# Mutational analysis of a minibinder against ribosomal RNA large subunit methyltransferase H

The starting design was an 88-residue minibinder directed at ribosomal RNA large subunit methyltransferase H from a Bacteroidales bacterium.

Target: MKIRFVTVGKTVENYLVEACSEYEKRIKKYVQYEQIVLRDIKNAANLGFDQVKEQEAKMLEPYMAPSSYRIVLDEHGTEYTSVKFAEFVSKKMVSPGKDITFVIGGPYGLHPRILAMADCSLSLSKMTFSHQMVRLIFLEQLYRAFTIMRGEPYHHE

Starting design: SRLEELDRRIRELRRKLRERGFEVEVYFEPDPKYGNVMTLNAKKDGTRIPAPSFSNDPVELREDAIEVMEEVLEEDEEEERRRRRRHQ

Co-folded model of the target and the binder:
């Protein structure tokens, strides 16, 4: 069983790169972990929002295979406490034969075709965060979920 | 020709990236909606970087691939510098 984390666009700020890298290193101690970073569409400034989303969708589709549980991060998705998120991830890891794929879209959001391919949606908060910060927050929450599963002293509650 | 020159540059950049530990694939395929698509996939240490370009111009597709490969190489060099500073 493997977890894939799919993002659209690279992380730009050095401090975010360092922080994300630290949590990814910790997560790799618990599970096989793969990161897919789809690069920005060239000449996107000459395209409308819908055209950019369509081209992003075409590149994301190979990573939306039904052989994995496909979870998109979306503002309208299900919100969890950290304990409930750990339970959610734990249940998916026990299911035989499936990897887990998490997807965060770019600044224009995800094309409806990608949303329709997802098995479920996850929301980190009702508040708005930059998509760069959402990556870090997600990675910290995923790491936290593993500490809860193992009963390790990181999460307090 | 211009295409041959660009293909030689792509091969050179693939070699440089492979020397730094990347697996690199570059594909050019027809696309019924966008003419042609170039897909670059670079992979190192559990990170995969797919990069697309869509155009009817084979020169533009190759120039885009080169640009991405140069960016990935620069990013890897910057990451190496960050690791060195953290350990000093």
């Amino acid at each position: 069983m493997k977890i894939r984390f799919v993002t659209v666009g690279k992380t730009v700020e050095n401090y975010l790169v360092e922080a994300c890298s630290e949590y990814e290193k910790r997560i790799k101690k618990y599970v096989q972990y793969e990161q897919i970073v789809l690069r920005d569409i060239k000449n996107a400034a000459n395209l409308g929002f819908d055209q950019v989303k369509e081209q992003e969708a075409k590149m994301l589709e190979p990573y939306m295979a039904p052989s994995s549980y496909r979870i998109v991060l979306d503002e309208h998705g299900t919100e969890y406490t950290s304990v409930k998120f750990a339970e959610f991830v734990s249940k998916k890891m026990v299911s035989p034969g499936k990897d887990i794929t998490f997807v965060i879209g770019g600044p224009y959001g995800l094309h409806p075709r990608i949303l329709a391919m997802a098995d479920c949606s996850l929301s980190l908060s009702k508040m708005t965060f930059s998509h760069q910060m959402v990556r870090l927050i997600f990675l910290e929450q995923l790491y936290r979920a593993f500490t809860i599963m193992r009963g390790e002293p990181y999460h307090h509650e | 020709s211009r295409l041959e020159e660009l293909d030689r540059r792509i091969r050179e950049l693939r070699r440089k990236l492979r020397e730094r530990g990347f697996e690199v694939e570059v594909y050019f395929e027809p696309d019924p909606k966008y003419g042609n698509v170039m897909t670059l996939n670079a992979k190192k240490d559990g990170t995969r970087i797919p990069a697309p370009s869509f155009s009817n111009d084979p020169v533009e597709l190759r120039e885009d691939a080169i640009e991405v490969m140069e960016e990935v190489l620069e990013e890897d060099e910057e990451e190496e510098r960050r690791r060195r500073r953290r350990h000093q």

The binder's third strand paired with the target's strand through backbone hydrogen bonds to Q35, V37 and R39. Its second helix presented glutamates to target K10, R39 and K42, and arginines near target E18. All structures and binding changes described here were computed, not observed. Each step mutated the parent, the best design up to that point.

## 1. P52Q/F54L

With P52Q/F54L, affinity was predicted to increase, and the variant became the parent. On the third strand, P52 had rested against target L38 and M59. Q52 kept M59 and added a backbone hydrogen bond to target K42, perhaps extending the strand pairing. The smaller L54 retained target Q55 but exchanged K58 and M59 for I41. Neither mutation was tested alone.

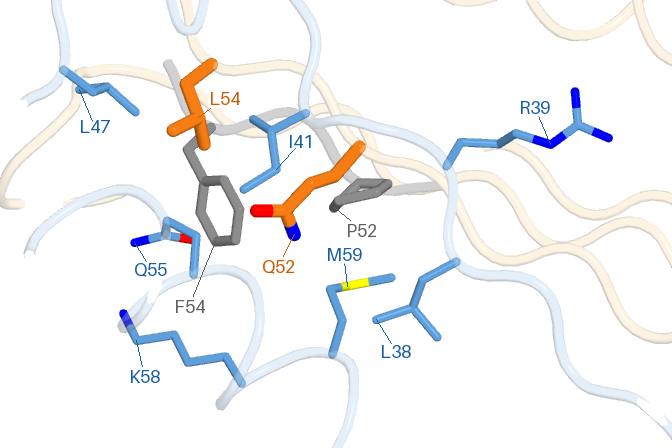
P52Q/F54L near target L38, I41, Q55 and M59, with old side chains gray, new ones orange and target residues blue. Each close-up shows one of several predicted models, with close polar atoms joined by dashes; only those that persist from model to model count as bonds in the text.

## 2. E67L/E75A

The complex bearing E67L/E75A was likely far looser than the parent's. These second-helix glutamates had formed salt bridges, E67 with target K42 and E75 with target K10 and R39. Neither replacement could supply that charge, and the variant could not be placed reliably on the target.

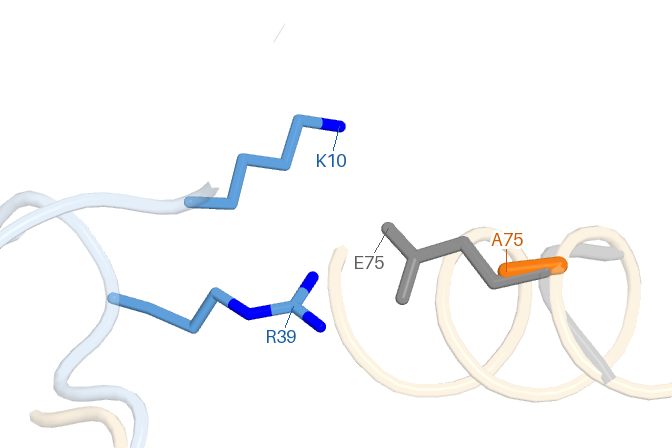
E75A beside target K10 and R39, with the variant laid onto the parent's pose.

## 3. P50D/E71A

P50D/E71A gave a computed loss in affinity. On the third strand, D50 gave up target I36 but gained hydrogen bonds to target Y63 and the V37 backbone. On the second helix, alanine removed E71's salt bridges to target R39 and K42, a loss the new bonds may not have offset.

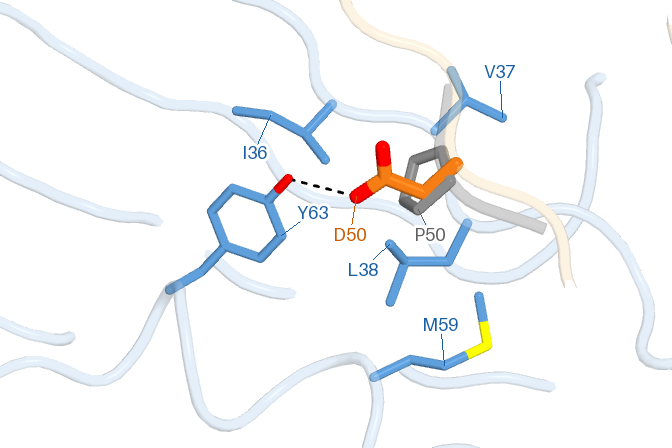
P50D among target I36, V37, L38 and Y63.

## 4. I49V

I49V was a probable impairment. Valine, one methylene shorter, lay against target R39 from the third strand just as isoleucine had, so the contacts did not explain the result.

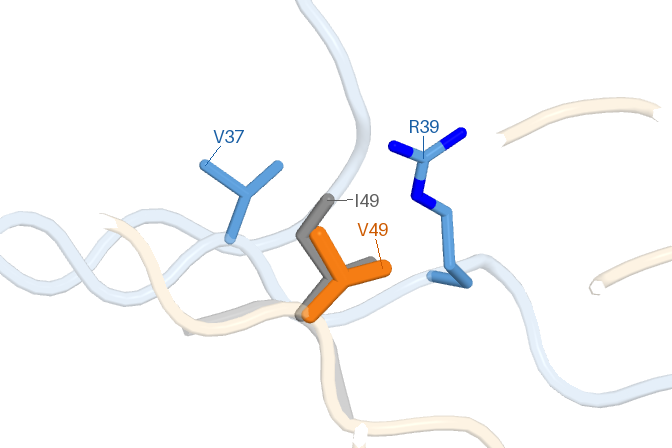
I49V beside target V37 and R39.

## 5. E75P

With E75P, affinity was expected to fall sharply. No dependable binding arrangement emerged. Proline removed the charge that had paired with target K10 and R39, but it also tends to break helices, so either effect could have been responsible.

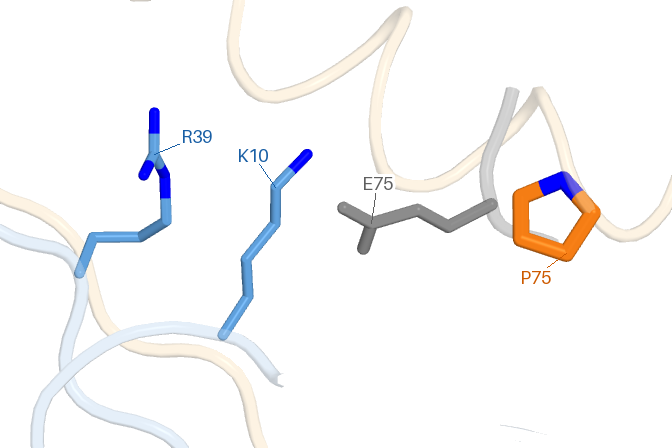
E75P beside target K10 and R39.

## 6. I49V/S53Y/E60G

The modelled complex with I49V/S53Y/E60G was far looser than the parent's. V49 still met target R39. On the third strand, Y53 stayed against target K42 but traded serine's hydrogen bond with target N43 for one to the D40 backbone. Glycine, which tends to destabilize helices, removed E60's marginal contact with N43. Binder Q52 also lost its backbone bond, and the penalty could not be apportioned.

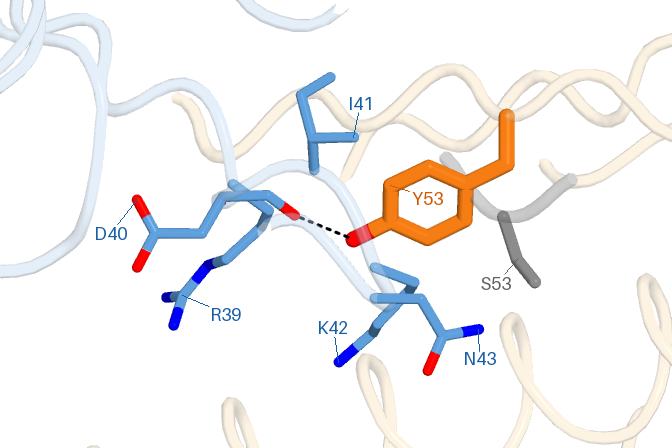
S53Y beside target D40, K42 and N43.

## 7. E71L

E71L produced a large predicted loss in affinity. The glutamate had bridged target R39 and K42, and with leucine the binder's position became uncertain. Because leucine suits helices well, the missing charge was the likeliest cause.

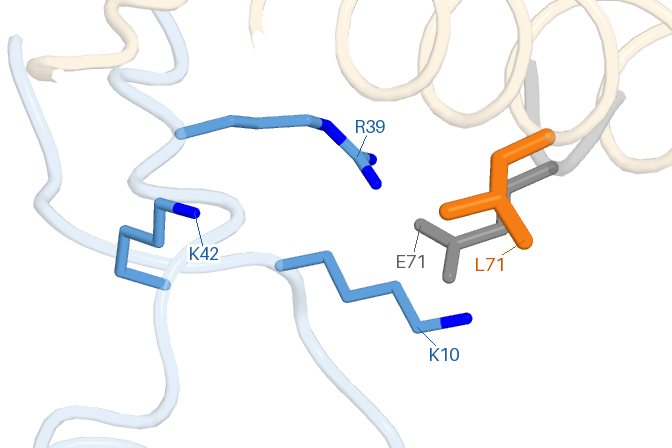
E71L near target K10, R39 and K42.

## 8. G46D/R48M/R83E

G46D/R48M/R83E was a probable improvement and became the parent. In the loop before the third strand, D46 kept glycine's backbone bond to target Q35, while adding a salt bridge to target K28 and contact with E34. M48 lost arginine's salt bridge to target E34 but preserved the strand pairing and the contact with target I36. Helix position 83 had no stable target contact before or after. The new charge pair may have helped, but no mutation was isolated.

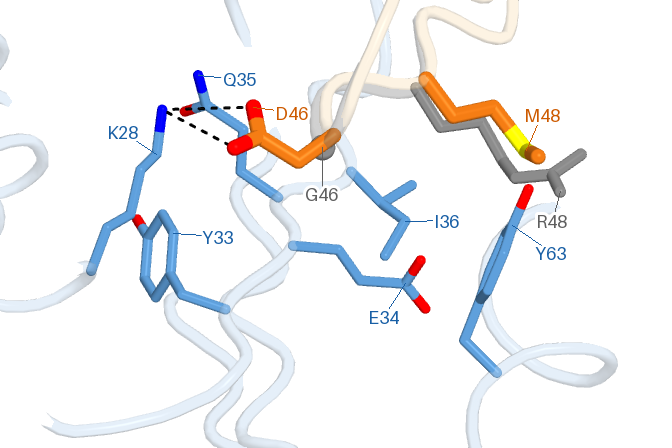
G46D and R48M near target K28, E34, Q35 and I36.

## 9. T47H/V72E

With T47H/V72E, affinity was predicted to drop steeply. On the third strand, H47 reproduced threonine's packing and hydrogen bond with target Q35. On the second helix, E72 turned a glancing contact with target R39 into a salt bridge, while binder E71 lost its bridge to target K42. The extra acid may have disturbed the existing network, although the contacts hardly explained so large a penalty.

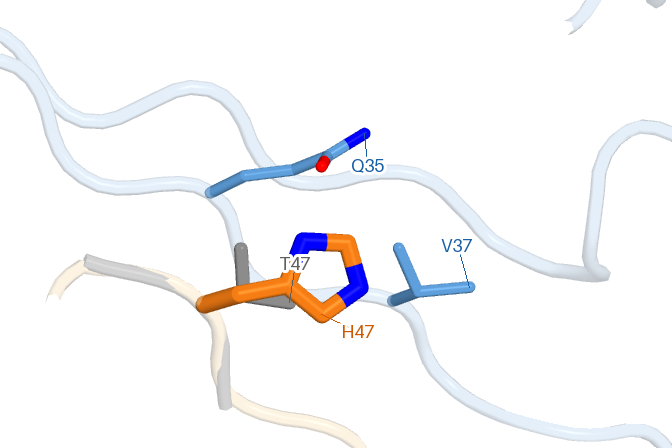
T47H beside target Q35 and V37.

## 10. P50D

The complex bearing P50D was likely about as tight as the parent's, which was retained. Aspartate again exchanged target I36 for hydrogen bonds to Y63 and the V37 backbone, apparently an even trade. This pointed to E71A as the liability in step 3, although the parents differed.

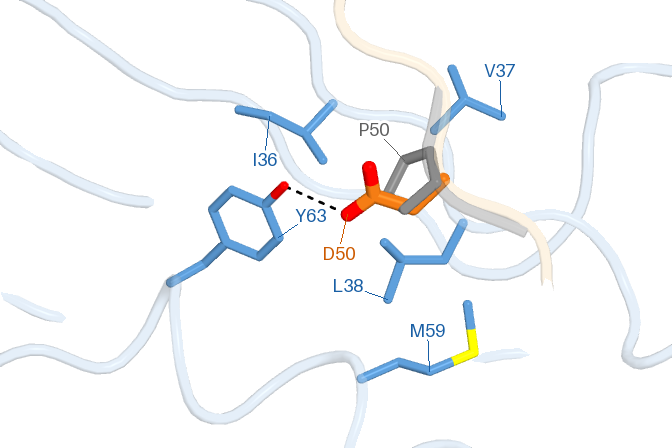
P50D near target I36, V37, L38 and Y63.

## 11. Y34D

Y34D gave a computed loss in affinity. The second-strand tyrosine had leaned on target L47, whereas aspartate formed a salt bridge with target K58. Binder L54 also lost target I41. An exposed charge pair was seemingly a poor substitute for nonpolar packing.

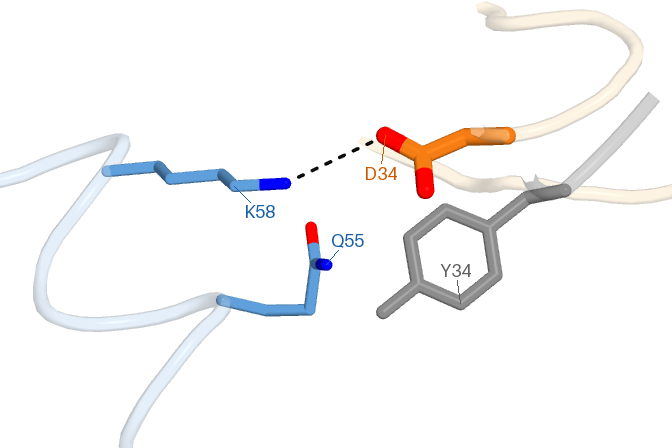
Y34D near target Q55 and K58, with the old binder laid onto the new pose.

## 12. E60L/R82E

E60L/R82E was a probable impairment. Both positions lay on the second helix. L60 only grazed target N43, against which glutamate had packed, and E82 put a negative charge near target E18, where arginine had rested. Repulsion was plausible, but its share remained unresolved.

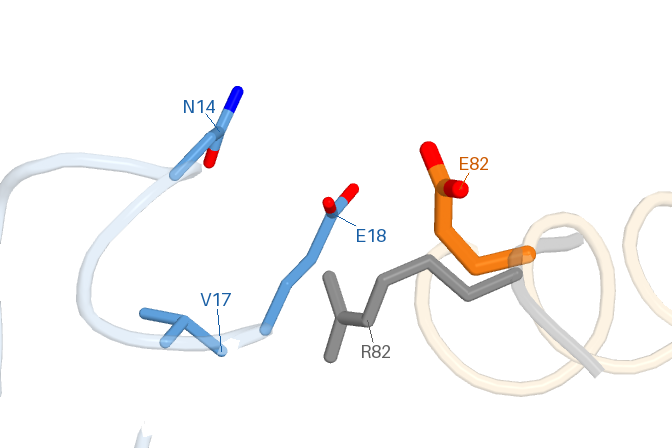
R82E near target N14, V17 and E18.

## 13. Y34I/E67R

With Y34I/E67R, affinity was expected to decrease. I34 no longer reached target L47, and R67 replaced the salt bridge to target K42 with a faint contact between like charges. Binder Q52 also lost its backbone bond to K42. Either mutation could have contributed.

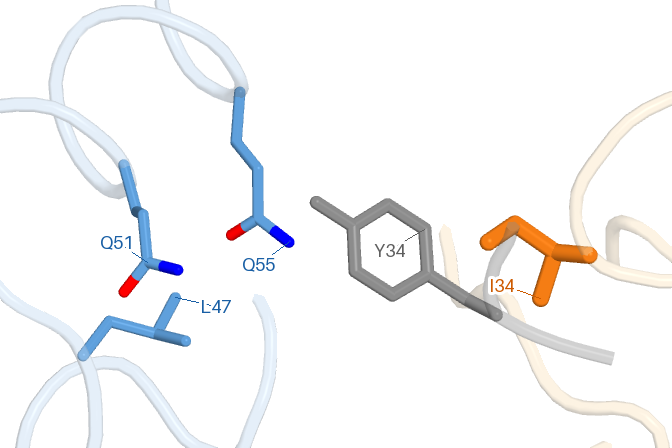
Y34I near target L47, Q51 and Q55.

## 14. T47A/Q52I/E75Q

The complex bearing T47A/Q52I/E75Q was likely much looser than the parent's. Its geometry could not be established. In the parent, T47 had hydrogen-bonded to target Q35, Q52 had engaged target K42 and M59, and E75 had paired with target K10 and R39. Losing that charge was a suspect, as in steps 2 and 5, but was not isolated.

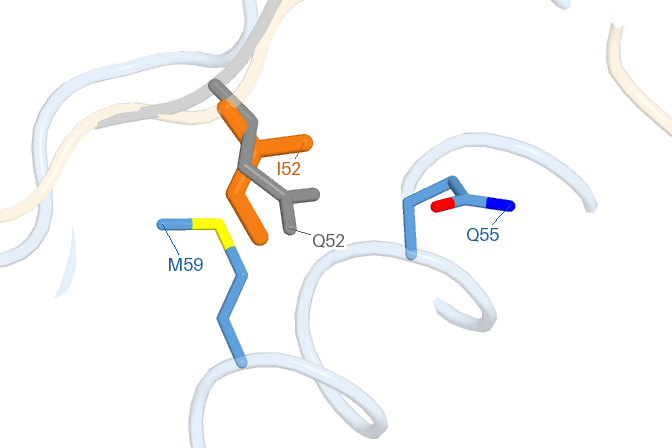
Q52I near target Q55 and M59, with the variant laid onto the parent's pose.

## 15. P50L

P50L gave a predicted gain in affinity and was carried forward. Leucine kept proline's contacts with target I36, L38 and Y63 and added a backbone hydrogen bond to V37, which proline, lacking an amide hydrogen, could not donate. Binder Q52 gained target I41 and Q55, although a few contacts elsewhere lapsed. Aspartate had made the same V37 bond without benefit, suggesting that the gain also required nonpolar packing.

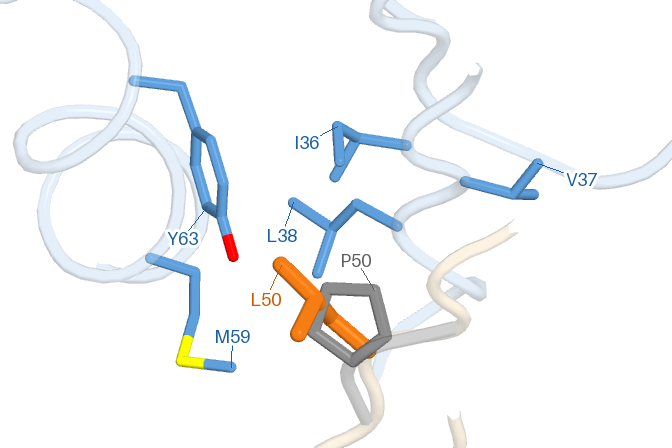
P50L among target I36, V37, L38 and Y63.

## What the target favored

The best design carried G46D/R48M/L50 in the third strand and its preceding loop, the leucine arising from P50L, together with P52Q/F54L and R83E. It had a confidently modelled interface and was predicted to bind far better than the starting design.

Final design: SRLEELDRRIRELRRKLRERGFEVEVYFEPDPKYGNVMTLNAKKDDTMILAQSLSNDPVELREDAIEVMEEVLEEDEEEERRERRRHQ

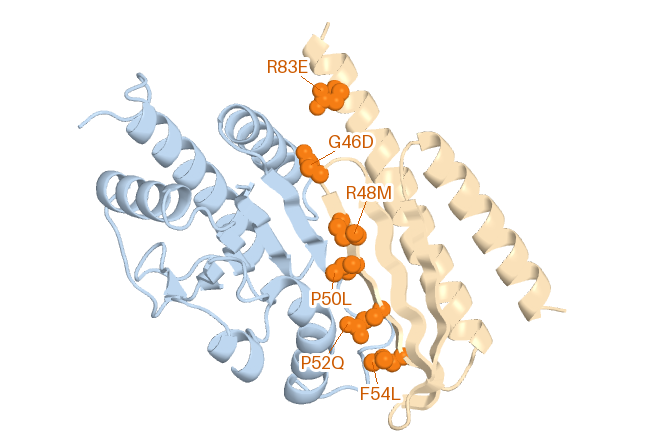
The final complex, with the target pale blue, the binder pale orange and side chains differing from the start as orange spheres.

The predictions favored a binder strand paired along target Q35 to K42, with leucine at binder position 50 against target I36, L38 and Y63, isoleucine at 49 against target R39, and tyrosine at 34 against target L47. Binder D46, M48, Q52 and L54 were favored only in combinations. They also favored glutamates at binder positions 67, 71 and 75, facing target K10, R39 and K42, with the clearest evidence at 71.

The predictions argued against neutralizing or reversing these charges, shortening binder I49 or replacing Y34 with a smaller residue. Less certainly, they disfavored proline or glycine in the second helix, a further acid at binder position 72, and negative charge facing target E18.